The target is the ascorbate-specific PTS system EIIA component from Treponema.

Target sequence: MLSDFILEHKTFLLQADAVTWQEAVKKSADLLINVGCALPSYYEAILDAVKEYGPYFVIAPGIAMPHARPEQGALKLGYSLVCLKKPVFFGHKVNDPVDVILCIAAPDKKALNEQAIIEVMTLFDSDKALSGLRNAKTENDLRQIFRISKGENA

Starting minibinder sequence: MSREEALEEVEELIEEWERKMSGDDEESVSEAIDLGEEIIGRLFKMLEEEDDDGEISDNLVRLIARVQDKELERLRELLEERRRRQ

The two are predicted to dock like this:
């Protein structure tokens, strides 16, 4: 589901540049906004959540999963992937710096918590997939990485 | 609220979180994910209020890592259970 969405809708940036975590999050959110999964206000909601709660969605070394509450501008279930050439700092004392960013928009809490978050965690549970994402340069590279991830979890 | 009282509240939330994470039903796990985000947010807030890297800051960092690691481990288990049911 996650991999099919990203490939079908082209919601990925490989070897991307960002100087700040806000810029990286914006790139990931814009991919979802551009395909109709979120409103522009969803990006602002993610920034506001970090101001209020800290970088809670930096979930593992080098990995961030930006999201806000569904009622804050998420329209449809969607995923975007931004892999950075140089990592950025979110302010997470354990997991910084971050070079893999997977933004989630979900239309309700059930879709977010019972589907989307679990799918993202499955992808990042594969050391091979994660290493591949950091080195991927083309869409075909990404297809191969997702194929490996499905094989390890089948 | 004192720092000791805030930490006690977070510890109570962690106990509730652990119980919900142990549940087999999707609603209990969904509630646990929401509670985990609240717990992590509170811990980061307390960490931000520390002026330097002392024993208290180190303990807060370890607690954040522990909560996130336990949640990840449980979600892996749930995914494996879903695959077996298919």
């Amino acid at each position: 589901m996650l991999s099919d969405f990203i490939l079908e809708h082209k919601t990925f940036l490989l070897q991307a540049d960002a100087v700040t975590w806000q810029e990286a999050v914006k790139k990931s959110a814009d991919l979802l906004i551009n395909v109709g999964c979120a409103l522009p206000s969803y990006y602002e909601a993610i920034l506001d959540a970090v101001k209020e709660y800290g970088p809670y969605f930096v979930i593992a070394p080098g990995i961030a999963m930006p999201h806000a509450r569904p009622e804050q501008g998420a329209l449809k279930l969607g995923y975007s992937l931004v892999c950075l050439k140089k990592p950025v700092f979110f302010g997470h004392k354990v997991n910084d710096p971050v070079d893999v960013i997977l933004c989630i928009a979900a239309p309700d809490k059930k879709a977010l918590n019972e589907q989307a978050i679990i799918e993202v965690m499955t992808l990042f549970d594969s050391d091979k997939a994660l290493s591949g994402l950091r080195n991927a340069k083309t869409e075909n590279d990404l297809r191969q990485i997702f194929r490996i991830s499905k094989g390890e979890n089948a | 609220m004192s720092r000791e009282e805030a930490l006690e509240e977070v510890e109570e939330l962690i106990e509730e979180w652990e119980r919900k994470m142990s549940g087999d039903d999707e609603e209990s796990v969904s509630e646990a994910i929401d509670l985990g985000e609240e717990i992590i947010g509170r811990l980061f807030k307390m960490l931000e209020e520390e002026d330097d890297d002392g024993e208290i800051s180190d303990n807060l960092v370890r607690l954040i890592a522990r909560v996130q690691d336990k949640e990840l481990e449980r979600l892996r288990e749930l995914l494996e259970e879903r695959r077996r049911r298919q």

All structures here are computed, and every effect on binding is judged from those models rather than measured.

## Step 1: E27R

Binder E27, on helix 2, only grazes the target's E114. What does reversing its charge with E27R do?

Prediction: Computed binding stays about level, and the parent is kept. R27 is just as marginal a neighbor of E114, probably too peripheral for the opposite charge to matter.

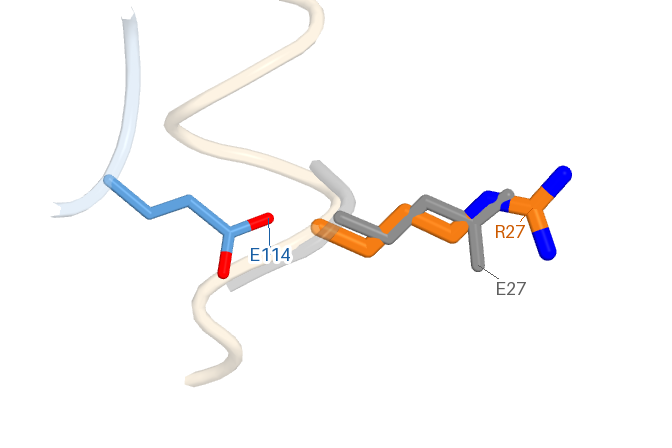
E27R beside target E114, with the old side chain gray, the new one orange and target residues blue. The close-ups each come from a single predicted structure, whose polar contacts are dashed; only those that persist from model to model count as bonds in the text.

## Step 2: E37W and R76E

Binder E37, on helix 2, lies against target Y56 and hydrogen-bonds to H67, while R76, on helix 3, forms a salt bridge with target D125. How does the design fare with E37W and R76E?

Prediction: It is a far poorer predicted binder, with no reliable placement on the target. Tryptophan may crowd its site, and glutamate may repel D125, but the two effects cannot be separated.

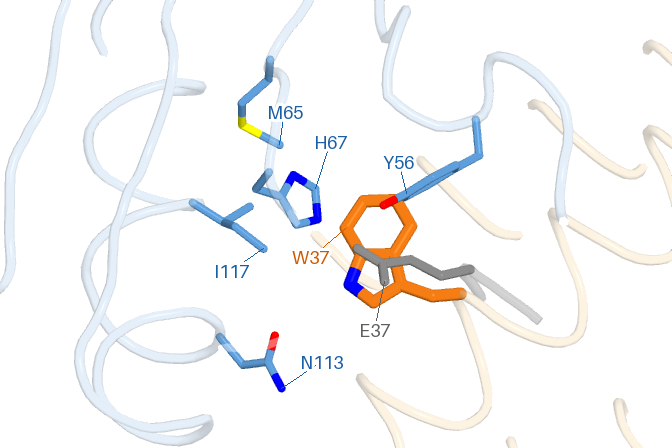
E37W with target Y56, H67 and nearby residues.

## Step 3: F44W

Binder F44, on helix 2, rests against the target's loop residues P55, Y56 and H92. What happens with the larger ring of F44W?

Prediction: Computed binding goes down, and the model cannot settle on a bound arrangement. The space between these loops may fit a phenyl ring better than a bulkier indole.

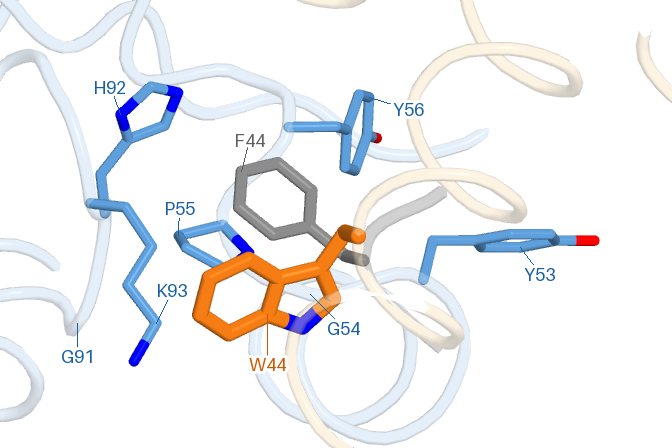
F44W with target P55, Y56, H92 and their neighbors.

## Step 4: F44Q

F44Q puts a flexible, polar side chain where the binder's phenylalanine meets target P55, Y56 and H92. What follows?

Prediction: The mutant is a poorer predicted binder, and its position is again uncertain. Glutamine probably cannot replace the flat, nonpolar face that phenylalanine offers these rings.

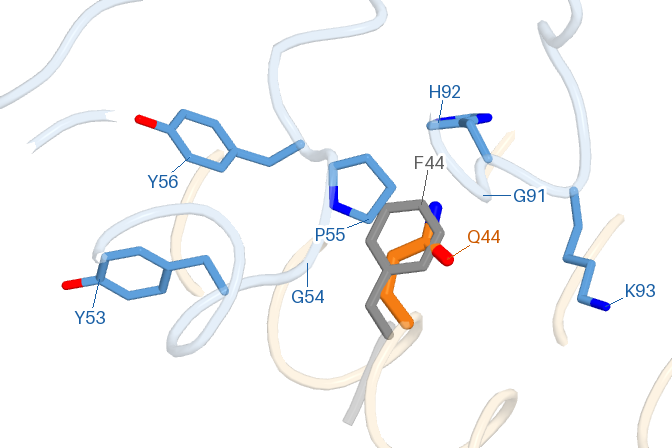
F44Q shown with target P55, Y56 and H92.

## Step 5: E26D

Binder E26, on helix 2, touches target E114, bringing negative charges close together. What comes of shortening it with E26D?

Prediction: Computed binding goes up, and this design becomes the parent. D26 still touches E114 and still presents a like charge, so the contacts do not explain the gain.

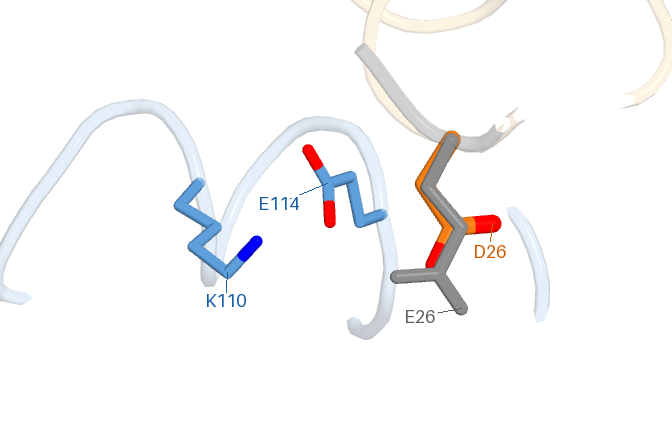
E26D near target K110 and E114.

## Step 6: F44S

In the new parent, binder F44 sits against target G54, P55 and H92. How does the small serine of F44S do there?

Prediction: Computed binding drops sharply, and no trustworthy complex emerges. Serine likely leaves the loops' surface uncovered. Together with the tryptophan and glutamine results, this suggests that both size and nonpolar character matter here.

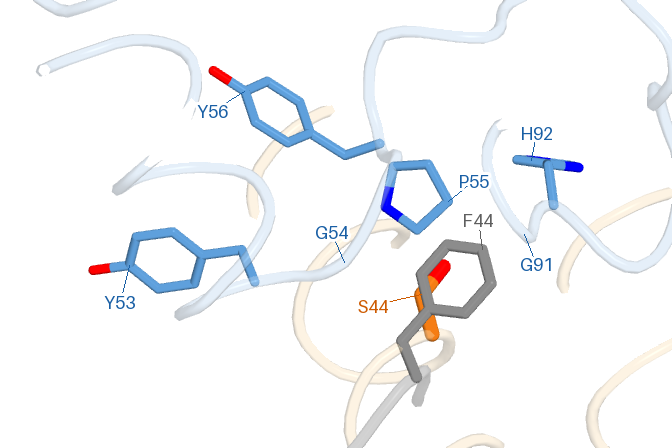
F44S with target G54, P55, H92 and surrounding residues.

## Step 7: R83I

Binder R83, late in helix 3, leans on N153 near the end of the target chain. What is the effect of R83I?

Prediction: The design is about as good a predicted binder as the parent, which stays. I83 also reaches N153, so this contact seems not to need a positive charge.

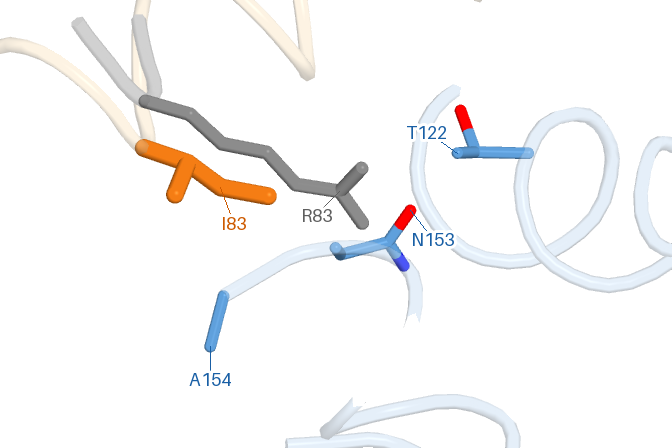
R83I with target T122, N153 and A154.

## Step 8: D26I and K45R

On helix 2, binder D26 adjoins the like-charged target E114, and K45 just brushes target E52. What do D26I and K45R do together?

Prediction: Computed binding goes down. I26 contacts E114 and I118 without the charge conflict, and R45 remains at the fringe of E52. Nothing in these contacts accounts for the loss, and neither mutation can be singled out.

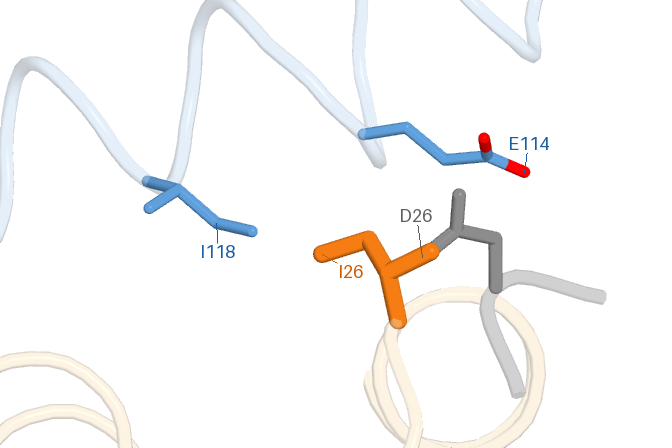
D26I with target E114 and I118.

## Step 9: L75H

Binder L75, on helix 3, makes a hydrophobic contact with target M121. How does L75H compare?

Prediction: Histidine makes for a poorer predicted binder. H75 still meets M121, and binder L72 gains a contact with target A60. A polar ring is probably a worse partner than leucine for the greasy methionine side chain.

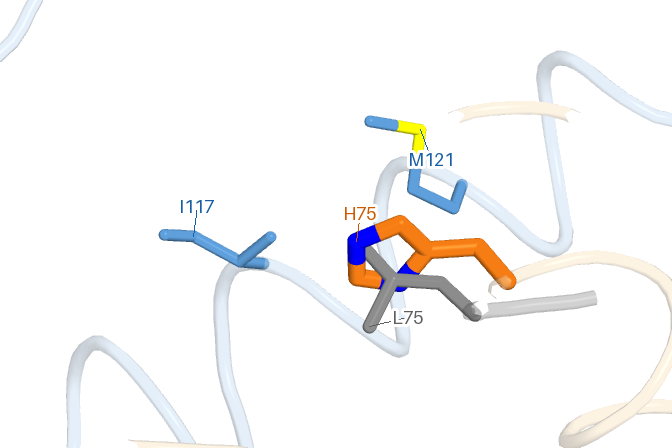
L75H with target I117 and M121.

## Step 10: S30Q

Binder S30, on helix 2, hydrogen-bonds with target N113, including through backbone, and nestles against E114. What happens when S30Q lengthens it?

Prediction: Computed binding falls steeply, and the binder has no well-defined position. The helices seem to approach closely here, so glutamine may not fit where serine makes its short-range bonds.

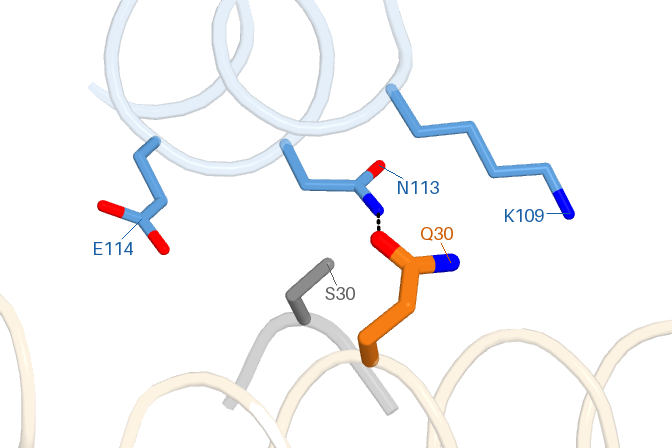
S30Q with target K109, N113 and E114.

## Step 11: D26I and R83A

Binder D26 lies beside target E114, and binder R83 touches target N153. What results from pairing D26I with R83A?

Prediction: The pair gives a poorer predicted binder. I26 keeps the E114 contact, while A83 has no consistent partner. Losing N153 may contribute, but D26I is common to this step and step 8, so its share remains open.

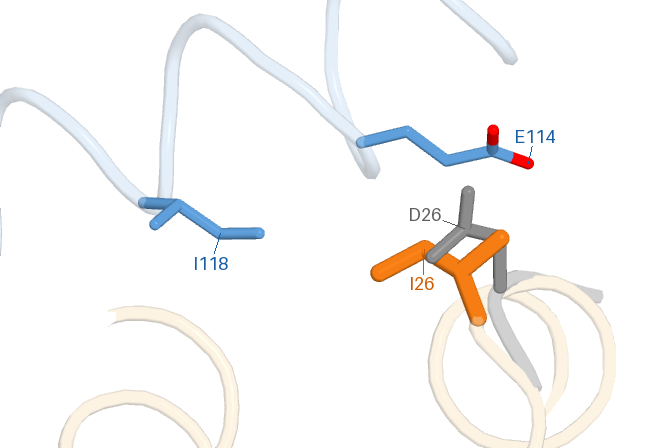
D26I alongside target E114 and I118.

## Step 12: S30K and L75M

Binder S30 bonds to target N113 next to E114, and binder L75 rests on target M121. How do S30K and L75M fare?

Prediction: Computed binding goes down by a wide margin, and the modelled complex is unreliable. Lysine may be too long for position 30, as glutamine seemed to be, though the methionine could also play a part.

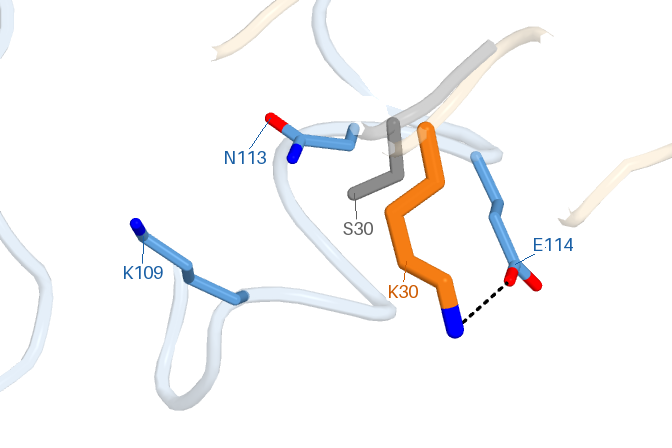
S30K with target K109, N113 and E114.

## Step 13: D34Y and E37M

On helix 2, binder D34 forms a salt bridge with target K109 and a hydrogen bond with N113, while E37 contacts target Y56 and H67. What do D34Y and E37M bring?

Prediction: The result is a much poorer predicted binder that the model cannot place with confidence. Tyrosine cannot supply the charge that pairs with K109, a plausible cause, but neither mutation is tested alone.

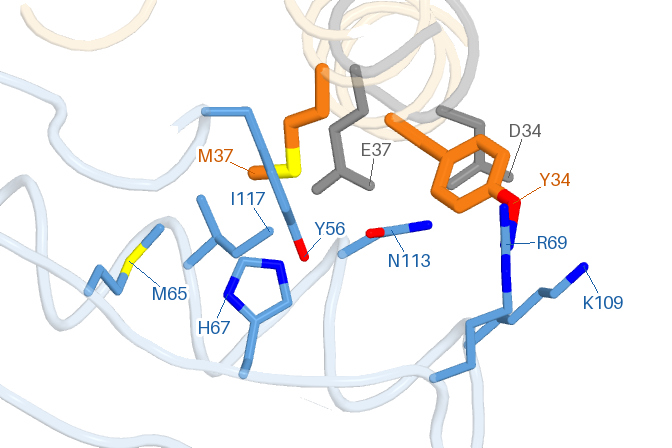
D34Y and E37M with target Y56, H67, K109, N113 and nearby residues.

## Step 14: R76K and L79A

On helix 3, binder R76 makes a salt bridge with target D125, and L79 presses against target I118 and T122. What is the outcome of R76K with L79A?

Prediction: Computed binding rises, and both mutations pass into the parent. K76 preserves the salt bridge, while A79 only skims I118 and T122. Smaller side chains might let the helix settle more comfortably, but the contacts offer no clear explanation and neither mutation earns separate credit.

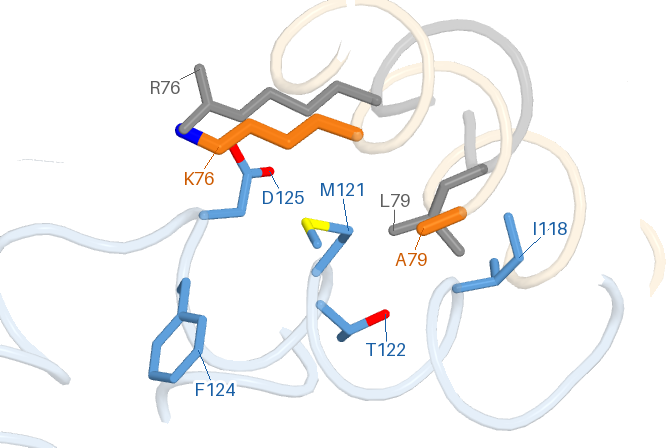
R76K and L79A with target I118, T122, D125 and their neighbors.

## Step 15: L47V

Binder L47, on helix 2, lies along K93 in a target loop. What does trimming it with L47V do?

Prediction: This is a poorer predicted binder than the parent. V47 hardly reaches K93, suggesting that leucine's extra length is needed to cover the nonpolar stem of the lysine.

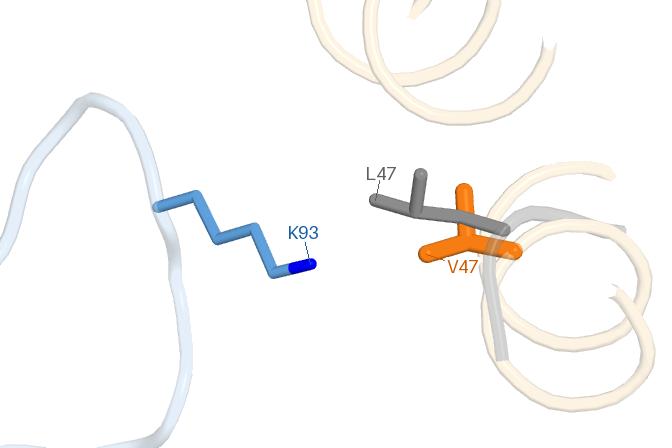
L47V next to target K93.

## Step 16: E37K

Binder E37 still rests on target Y56 and hydrogen-bonds to H67. What happens when E37K reverses its charge?

Prediction: The mutant is a better predicted binder and becomes the parent. K37 gives up the H67 bond and lies against both Y53 and Y56, although it comes near the target's positive R69. Lysine's long chain and charged tip can both interact well with aromatic rings, which may outweigh those costs. The H67 bond appears dispensable, so its loss alone is unlikely to explain steps 2 and 13.

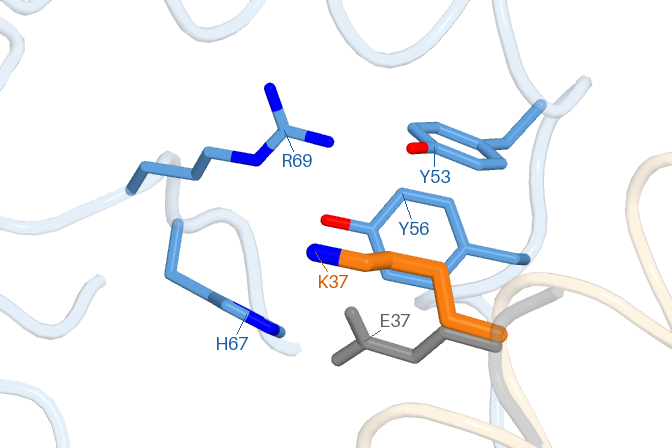
E37K with target Y53, Y56, H67 and R69.

## Step 17: L72Y

Binder L72, on helix 3, contacts target M121. How does the larger, aromatic L72Y perform?

Prediction: Computed binding is essentially unchanged, so the parent stands. Y72 reaches target I59, A60, M121 and F124 and hydrogen-bonds to the F124 backbone, while binder K76 picks up M121. The added contacts bring no evident gain, perhaps because burying the hydroxyl has a cost of its own.

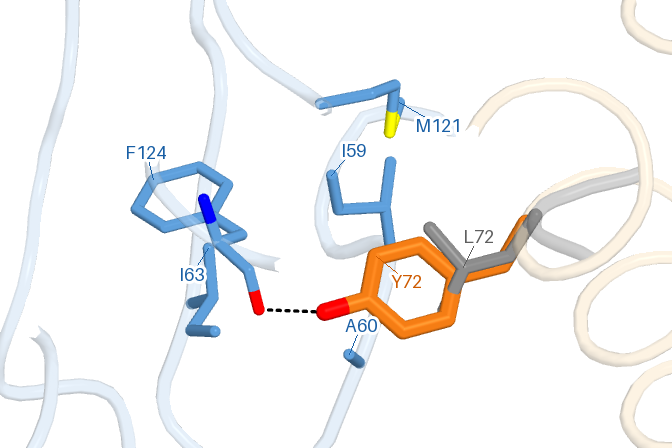
L72Y with target I59, A60, I63, M121 and F124.

## Step 18: D26I and E80R

Binder D26 remains close to the negative target E114, and binder E80, on helix 3, has no stable contact with the target. What do D26I and E80R produce?

Prediction: Computed binding goes up, and both mutations are kept. I26 touches E114 without a like charge, and R80 forms a salt bridge with target D125. Binder K76 also gains target M121, and binder L78 gains I118. Since D26I appears in two losing pairs, the new salt bridge is the more plausible cause, but E80R is never tested alone.

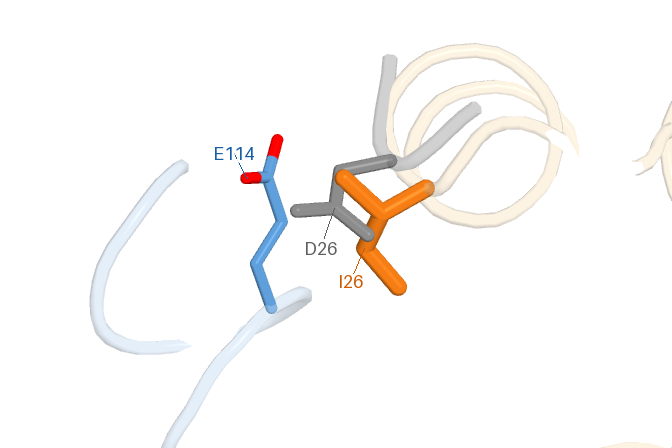
D26I beside target E114.

## The best design

The design from step 18 is the best overall: a far better predicted binder than the start, with a confidently modelled interface. It differs from the start by E26I, E37K, R76K, L79A and E80R.

Final sequence: MSREEALEEVEELIEEWERKMSGDDIESVSEAIDLGKEIIGRLFKMLEEEDDDGEISDNLVRLIARVQDKELERLKELARERRRRQ

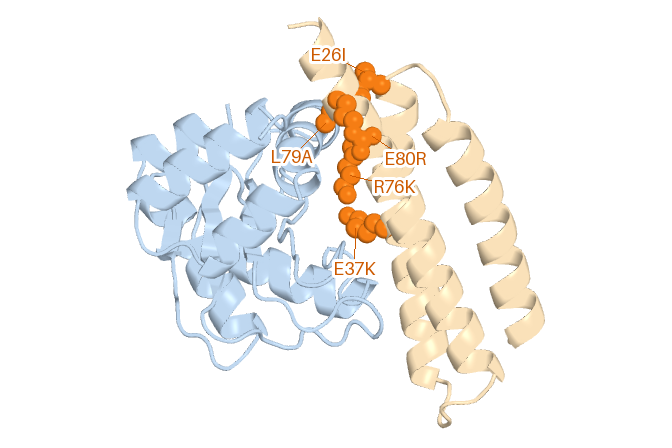
The whole final complex, with the target pale blue, the binder pale orange and side chains that differ from the start as orange spheres.

## What this target wants

On binder helix 2, the predictions favor a small hydrogen-bonding serine at 30 against target N113, phenylalanine at 44 against P55 and H92, and leucine at 47 to reach K93. Lysine is preferred to glutamate at 37, beside the target's Y53 and Y56. Aspartate at 34, paired with target K109, looks worth keeping, though it is only changed alongside another mutation.

On helix 3, they favor leucine at 75 against target M121 and positive side chains at 76 and 80 near D125, with alanine accepted at 79. The evidence for those last three comes from paired mutations. Binder Q68 hydrogen-bonds to target H92 and the backbone of Y56 and V58 in both the starting and final models, but is untested.

The predictions argue against long side chains at binder position 30, bulkier or polar replacements at 44, shortening 47, histidine at 75 and, less certainly, a negative charge at 76. Positions 27, 72 and 83 each accept a substitution with little computed effect, and the best residue at 26 remains unsettled.